# Reshaping an antibody against a ribonuclease P protein

The surface this antibody covers on the ribonuclease P protein component from Acholeplasma runs from a tyrosine-rich helix, through the loop after it, and across to the target's polar C-terminal tail. The binder is an Fv, with residues numbered sequentially along each chain.

Target: MKRVYSIKSKNELDLVFKEKKSVGNGYFVIYFIPHETPHFKYAISIGKKFGNAVERNQAKRRLRYIVSNYSNYINPKYRFVIVVRPQSNLLPYDLIKENITKLLIKAKLIEKEAQN

Starting design: VH: QVQLQHSGGGLEQPGGSLRISCAASGFTFNRGLMSWVRQAPGKGLQWVSTISLNTGTTHYADSVRGRFTVSRDTSKNMVYLQMNSLRVEDTALYYCVKQGVFYQFWGQGTLVTVSS VL: DIQMTQSPATLSVSPGETVTLSCRASQSVINYLAWYRHKAGQAPMILVSGATTRASGAPARFSGSGYGTEFTLTITSLQSEDFAVYYCLQSLGMALTFGQGTKVEVK

Folding the sequences together gives this model.
């Protein structure tokens, strides 16, 4: 995943959370805000209640991989933060992907698709 | 509902040029991938080119690289395939395809015939 | 480029039979693999996406399996509309690479 898609500043992160626009479930919450750049930006937030540093880094790698595979489909006019809840620690990759995908659709960061 | 309407097909001589077009509706035209796929008489489906609607980044099959150019016009929801230095083997039914997250959505195709 | 190889090239079968079609990728496409049924004069119809997920609107007799480089499509109890050409398609990255197709025809 190109680092240009990462939210790097604390002020930028705080703005996303301040808007309080979110979708979520028992495993993840996605906060999102419009912005004026040629592509989306995002961050992953995982607290220490999730697990140790190794577990947190693995979760970040899996989530970055999922987002990178959607990079051509994500609304470029948005910034978002994926908040990882501790209950997600034991999920296999496919369920992580399923949950994230549903939330991205619910947030309208990815368009819902119906077969013609 | 995703709809892809073709125009611009026809007959051309080897060495000639032709532009085919695809008008898109039923989805947001600022993200996703649009592809051209062709089927020559008696042959299978062959990928030709892809453009990212977000970035404008393009990619081509080896058989057409340097001769064909894919482009988009986001204000008109159009994708174009400019075909230069046409060869008899470019004779095919050309499909416009929207690559979605879950599905590929196909137009009905337009016939391009290259013969002397 | 990723090469997709289908087998068999042609399959002669009777209605009601169960058939399995194979698709092999030259390198891992993970699960970015779709199966299509293509009848002449129509746009291809998606049957399976993500290697194993039956597409909305596809009949229940279609099922996909596989991961990485080797994939299969199984059709249980072939119906008359199933005599067509079937393609596997990899969609990892920007290219859409098709197998050469498997023609399923009436014995």

Every structure and outcome here is computed, and none comes from an experiment.

## Heavy-chain V101H

Does heavy-chain V101H help or hurt? It is predicted to hurt. Histidine, like valine, rests against target Y70 and Y73 and makes a backbone hydrogen bond to E113, but neighbouring heavy-chain F102 loses its packing with target I105 and E113. A polar ring may suit this aromatic patch poorly, and valine stays.

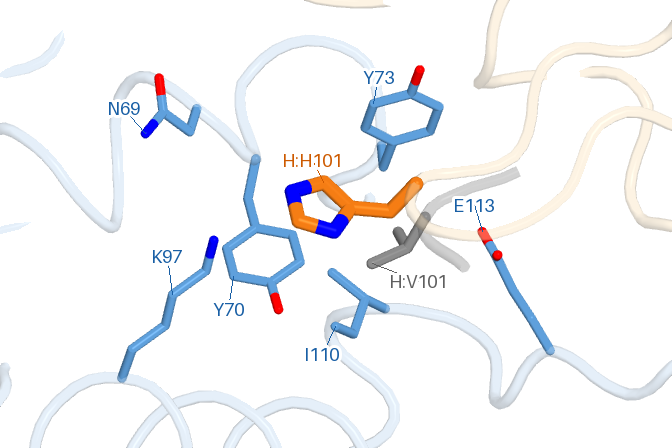
Heavy-chain V101H near target Y70, Y73 and E113, with the old side chain gray, the new one orange and target residues blue. These views use one predicted model apiece and draw its polar contacts as dashes; the text follows the consensus of the predictions, so the two can differ.

## Heavy-chain G100R/light-chain M94E

Is heavy-chain G100R/light-chain M94E positive, negative or null for predicted affinity? Positive, most likely. Where glycine hardly reached the target, arginine forms a salt bridge with E111 and a hydrogen bond to the K112 backbone. The light-chain glutamate hydrogen-bonds to target N72, whereas methionine had no steady partner.

These gains seem to outweigh lost contacts with target N116, though either substitution could be responsible. Both are carried forward.

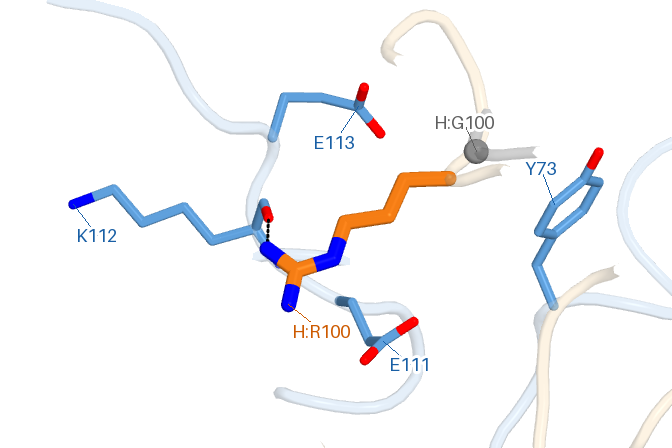
Heavy-chain G100R beside target E111, K112 and E113.

## Light-chain T53S

Is light-chain T53S harmful or helpful? Neither, by the prediction. Threonine leans on target Q115, while serine, a methyl group smaller, makes no lasting contact. That touch appears dispensable, and the variant is not kept.

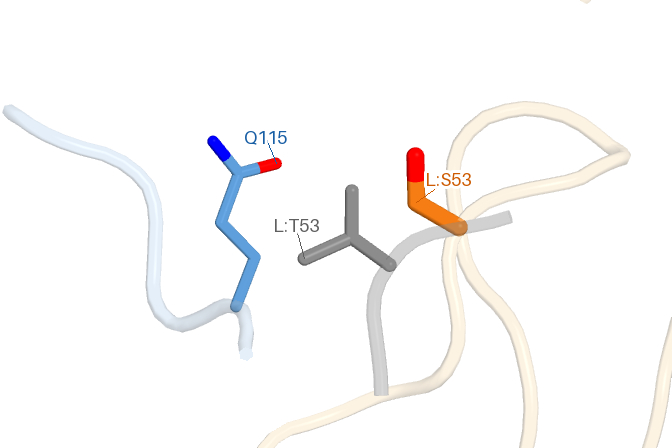
Light-chain T53S with target Q115.

## Heavy-chain G32I/R100F

Does heavy-chain G32I/R100F help or hurt? It is predicted to hurt badly. The variant cannot be placed reliably on the target, so its contacts are unknown. Isoleucine may crowd the backbone hydrogen bond that glycine made with target N72, and phenylalanine cannot form a salt bridge with target E111. Either could explain the drop, and neither is retained.

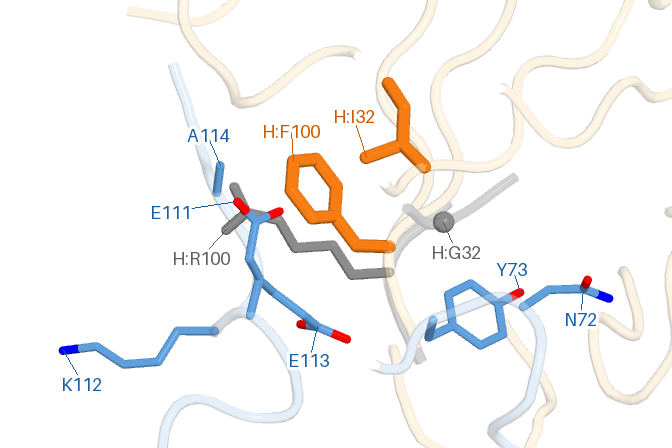
Heavy-chain G32I/R100F near target N72, Y73 and E111.

## Heavy-chain R31V

How does heavy-chain R31V rate for predicted affinity? Negative, most likely. Arginine lies along target Y73, I74, N75, P76 and E111, while valine reaches only P76. A short, branched side chain probably cannot span this loop, so arginine remains.

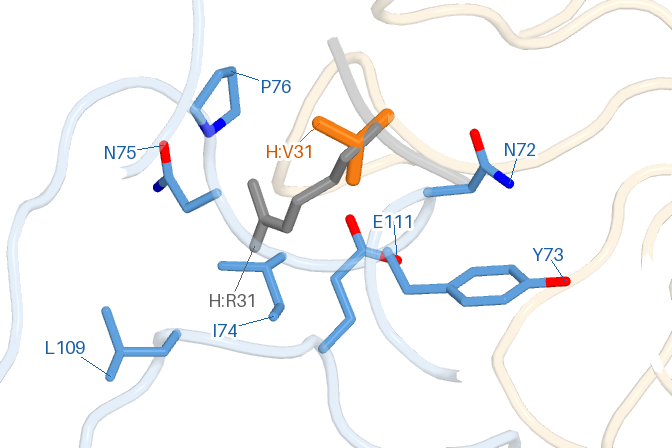
Heavy-chain R31V with target Y73 through P76 and E111.

## Light-chain S56N

Is light-chain S56N harmful or helpful? Apparently neither, as modelled. Serine sits against target Q115, which asparagine only grazes, and light-chain Y32 loses a hydrogen bond to target K97. Neither loss seems costly, and the best design so far stands.

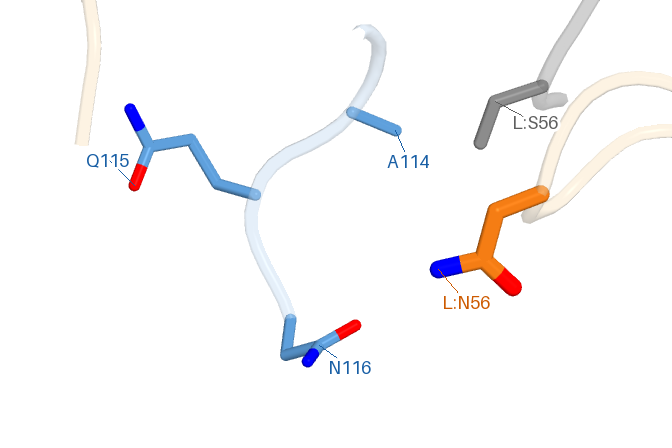
Light-chain S56N beside target A114, Q115 and N116.

## Heavy-chain V101L

Does heavy-chain V101L help or hurt? The prediction is that it helps. Leucine keeps valine's contacts with target Y70, Y73 and E113. Nearby, heavy-chain Q99 settles against target Y73, and heavy-chain N30 gains a hydrogen bond to target N75. Since histidine fared worse, the tyrosines seem to welcome extra bulk when it is nonpolar and flexible. Leucine is carried forward.

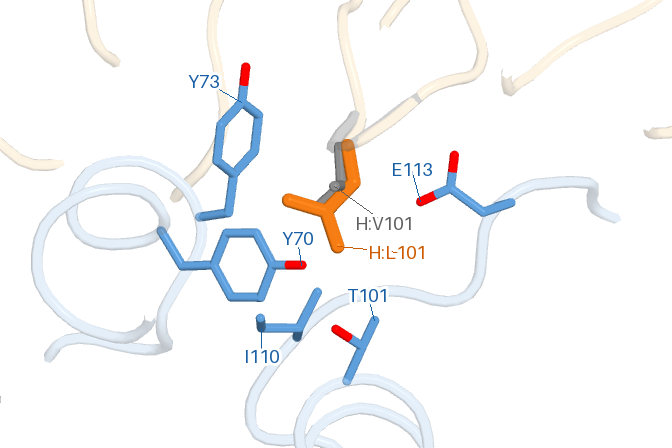
Heavy-chain V101L among target Y70, Y73, I110 and E113.

## Heavy-chain R31Y/R100S

Is heavy-chain R31Y/R100S positive, negative or null for modelled affinity? Strongly negative, most likely. Tyrosine touches the same target residues that heavy-chain R31 did, but serine gives up the salt bridge to target E111 and the hydrogen bond to K112. That points toward R100S, although a paired change cannot prove it. Both arginines stay.

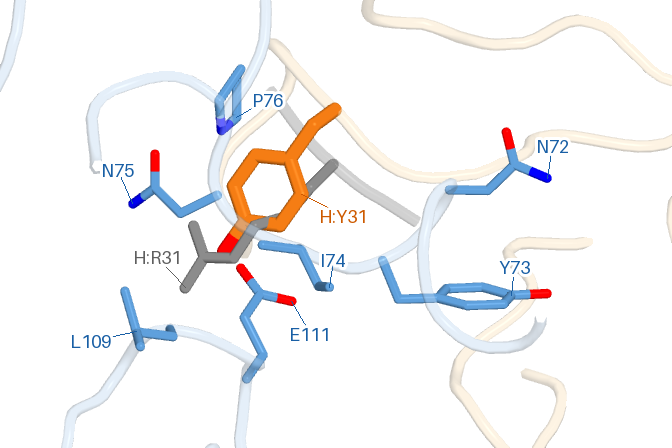
Heavy-chain R31Y alongside target Y73 through P76 and E111.

## Heavy-chain N30Y

Is heavy-chain N30Y harmful or helpful? Very harmful, according to the prediction. Tyrosine still meets target P76 but lacks asparagine's hydrogen bond to N75. Heavy-chain R31 also shifts, gaining a salt bridge to target E111 while leaving I74, and heavy-chain R100 stops packing against that glutamate. The large ring may disturb its neighbours, and it is dropped.

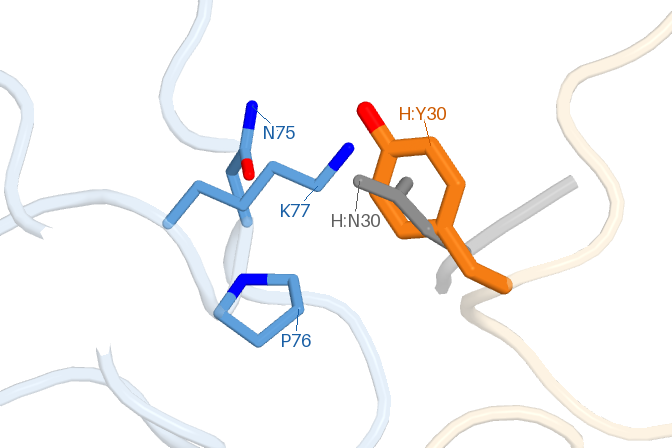
Heavy-chain N30Y near target N75, P76 and K77.

## Heavy-chain Q99Y

Does heavy-chain Q99Y help or hurt? It is expected to hurt a great deal. Glutamine rests against target Y73, but with tyrosine no dependable model of the complex emerges. Crowding is plausible, though there are no contacts to confirm it. Glutamine stays.

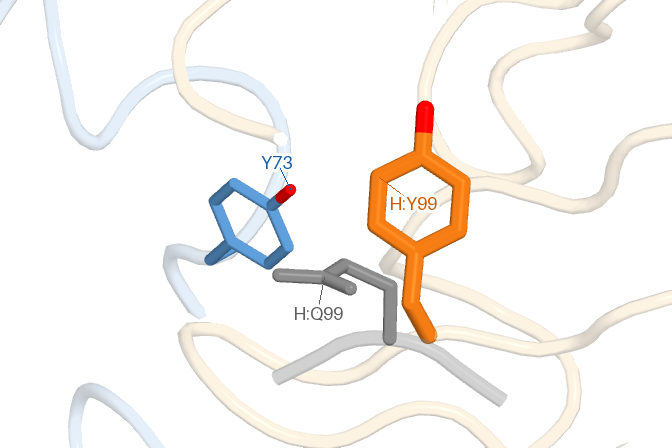
Heavy-chain Q99Y with target Y73.

## Heavy-chain T28H

How does heavy-chain T28H rate for computed affinity? Probably negative. Threonine only brushes target E111, while histidine packs against it and adds a hydrogen bond through its backbone. However, heavy-chain R31 loses touch with that glutamate, and heavy-chain N30 loses its bond to target N75. The new contacts may displace more useful ones, and threonine is kept.

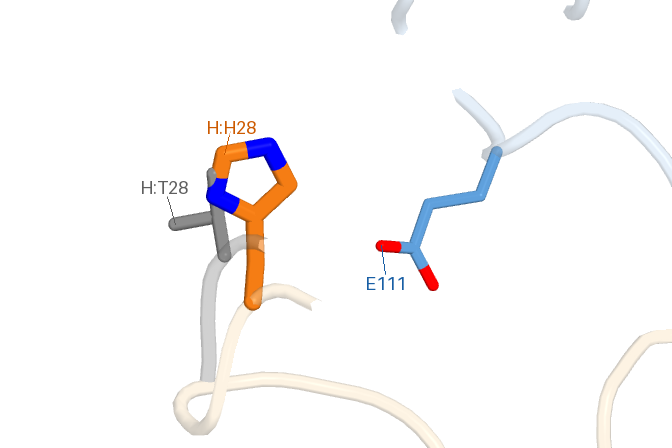
Heavy-chain T28H beside target E111.

## Heavy-chain R100H

Is heavy-chain R100H harmful or helpful? Very harmful, as modelled. Histidine hydrogen-bonds to target E111 but loses arginine's salt bridge, its packing and its bond to the target K112 backbone. Heavy-chain K98 loses its own salt bridge to that glutamate too. This lone substitution suggests that the position needs reach and positive charge, which a shorter, mostly neutral histidine lacks. Arginine remains.

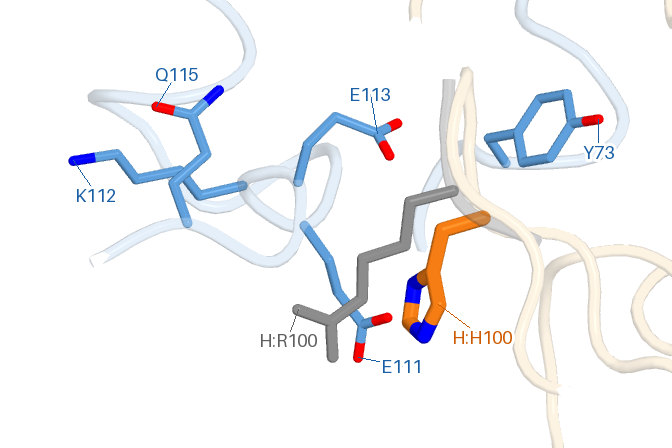
Heavy-chain R100H near target E111, K112 and E113.

## Heavy-chain L33M/Y103N

Does heavy-chain L33M/Y103N help or hurt? It hurts considerably in the prediction. Methionine preserves leucine's contacts with target N72 and Y73. Asparagine keeps the backbone hydrogen bond to target E113 but loses tyrosine's packing against E113 and A114. The missing ring is a plausible cause, though it is not tested alone, and the pair is discarded.

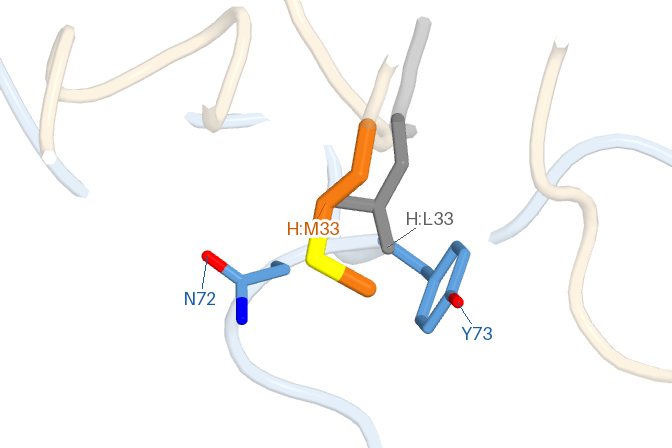
Heavy-chain L33M with target N72 and Y73.

## Heavy-chain T28A/R31N

Is heavy-chain T28A/R31N positive, negative or null for predicted affinity? Most likely strongly negative. Alanine, like threonine, scarcely meets target E111, while asparagine merely skims the target loop that arginine covered. This echoes heavy-chain R31V, but alanine may share the blame. Neither is adopted.

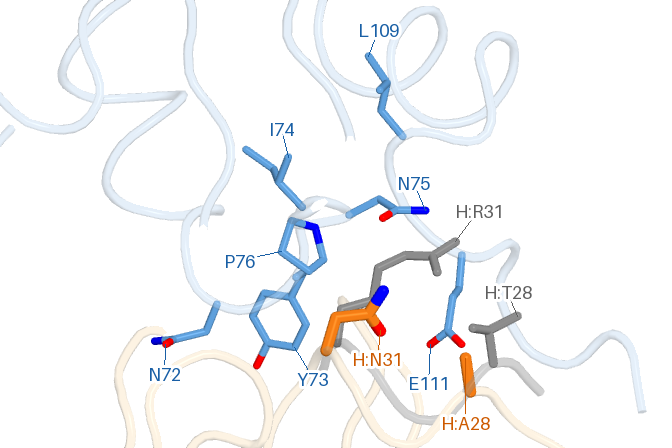
Heavy-chain T28A/R31N near target N72 through P76 and E111.

## Light-chain Y32F

Is light-chain Y32F harmful or helpful? Helpful, the prediction suggests. In the best design so far, tyrosine makes only glancing contact with target Y70 and K97. Phenylalanine settles against target N69 and Y70, and light-chain I30 regains contact with target Y65. Removing the hydroxyl probably lets the ring sit closer to the helix. The substitution is carried forward.

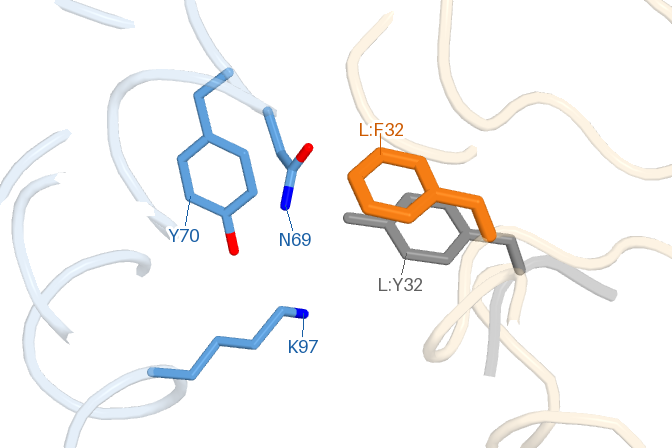
Light-chain Y32F beside target N69, Y70 and K97.

## Light-chain S56N, revisited

Does light-chain S56N help or hurt in this updated design? Again, it is predicted to do neither. Serine now hardly reaches target Q115, whereas asparagine hydrogen-bonds to the target A114 backbone and touches N116. These contacts bring no clear benefit, perhaps because the tip of the tail is mobile and exposed to water. Serine stays.

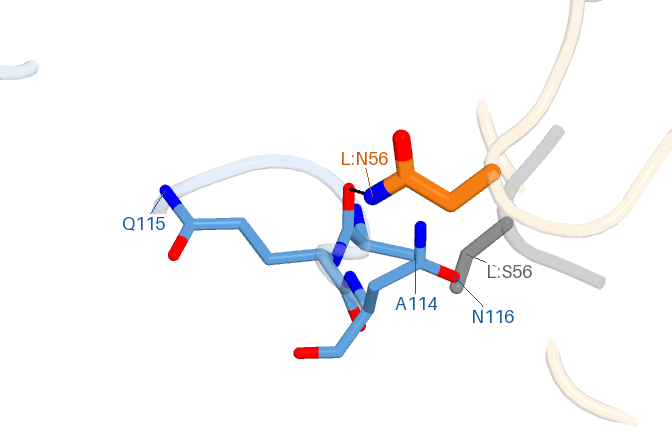
Light-chain S56N with target A114, Q115 and N116.

## Heavy-chain G100R/V101L with light-chain Y32F/M94E

The best design overall combines these substitutions. Its interface is confidently modelled and predicted to be far better than the starting one.

Final design: VH: QVQLQHSGGGLEQPGGSLRISCAASGFTFNRGLMSWVRQAPGKGLQWVSTISLNTGTTHYADSVRGRFTVSRDTSKNMVYLQMNSLRVEDTALYYCVKQRLFYQFWGQGTLVTVSS VL: DIQMTQSPATLSVSPGETVTLSCRASQSVINFLAWYRHKAGQAPMILVSGATTRASGAPARFSGSGYGTEFTLTITSLQSEDFAVYYCLQSLGEALTFGQGTKVEVK

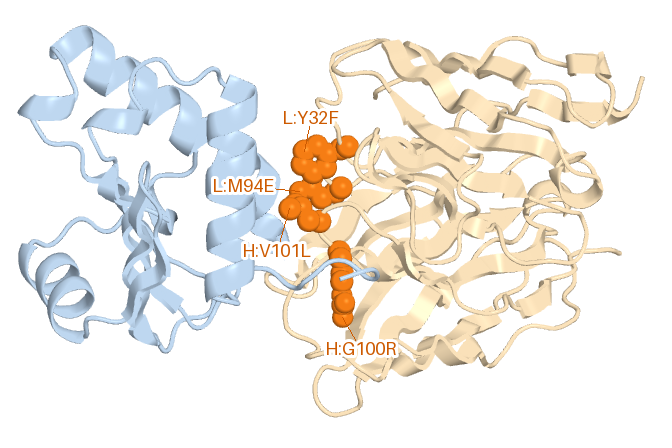
The whole final complex, with the target pale blue, the binder pale orange and side chains that differ from the start as orange spheres.

## What this target wants from a binder

Along the target's tail, the predictions favor a long, positive side chain at heavy-chain 100, where arginine joins heavy-chain K98 in pairing with target E111. The backbone of heavy-chain 101 to 103 holds target E113, and the ring of heavy-chain Y103 is probably worth preserving.

Against the target's tyrosines, they favor nonpolar packing: leucine at heavy-chain 101 and phenylalanine at light-chain 32. The adjoining target loop appears to suit a long arginine at heavy-chain 31 and a compact asparagine at heavy-chain 30. Target N72 is surrounded by hydrogen-bond partners, namely the heavy-chain G32 backbone, heavy-chain S52 and light-chain E94, although that glutamate's separate contribution is unknown.

The predictions argue against shortening either arginine, placing tyrosine at heavy-chain 30 or 99, or putting histidine at heavy-chain 28 or 101. They show little to gain from small polar swaps at light-chain 53 and 56, near the tip of the target's tail.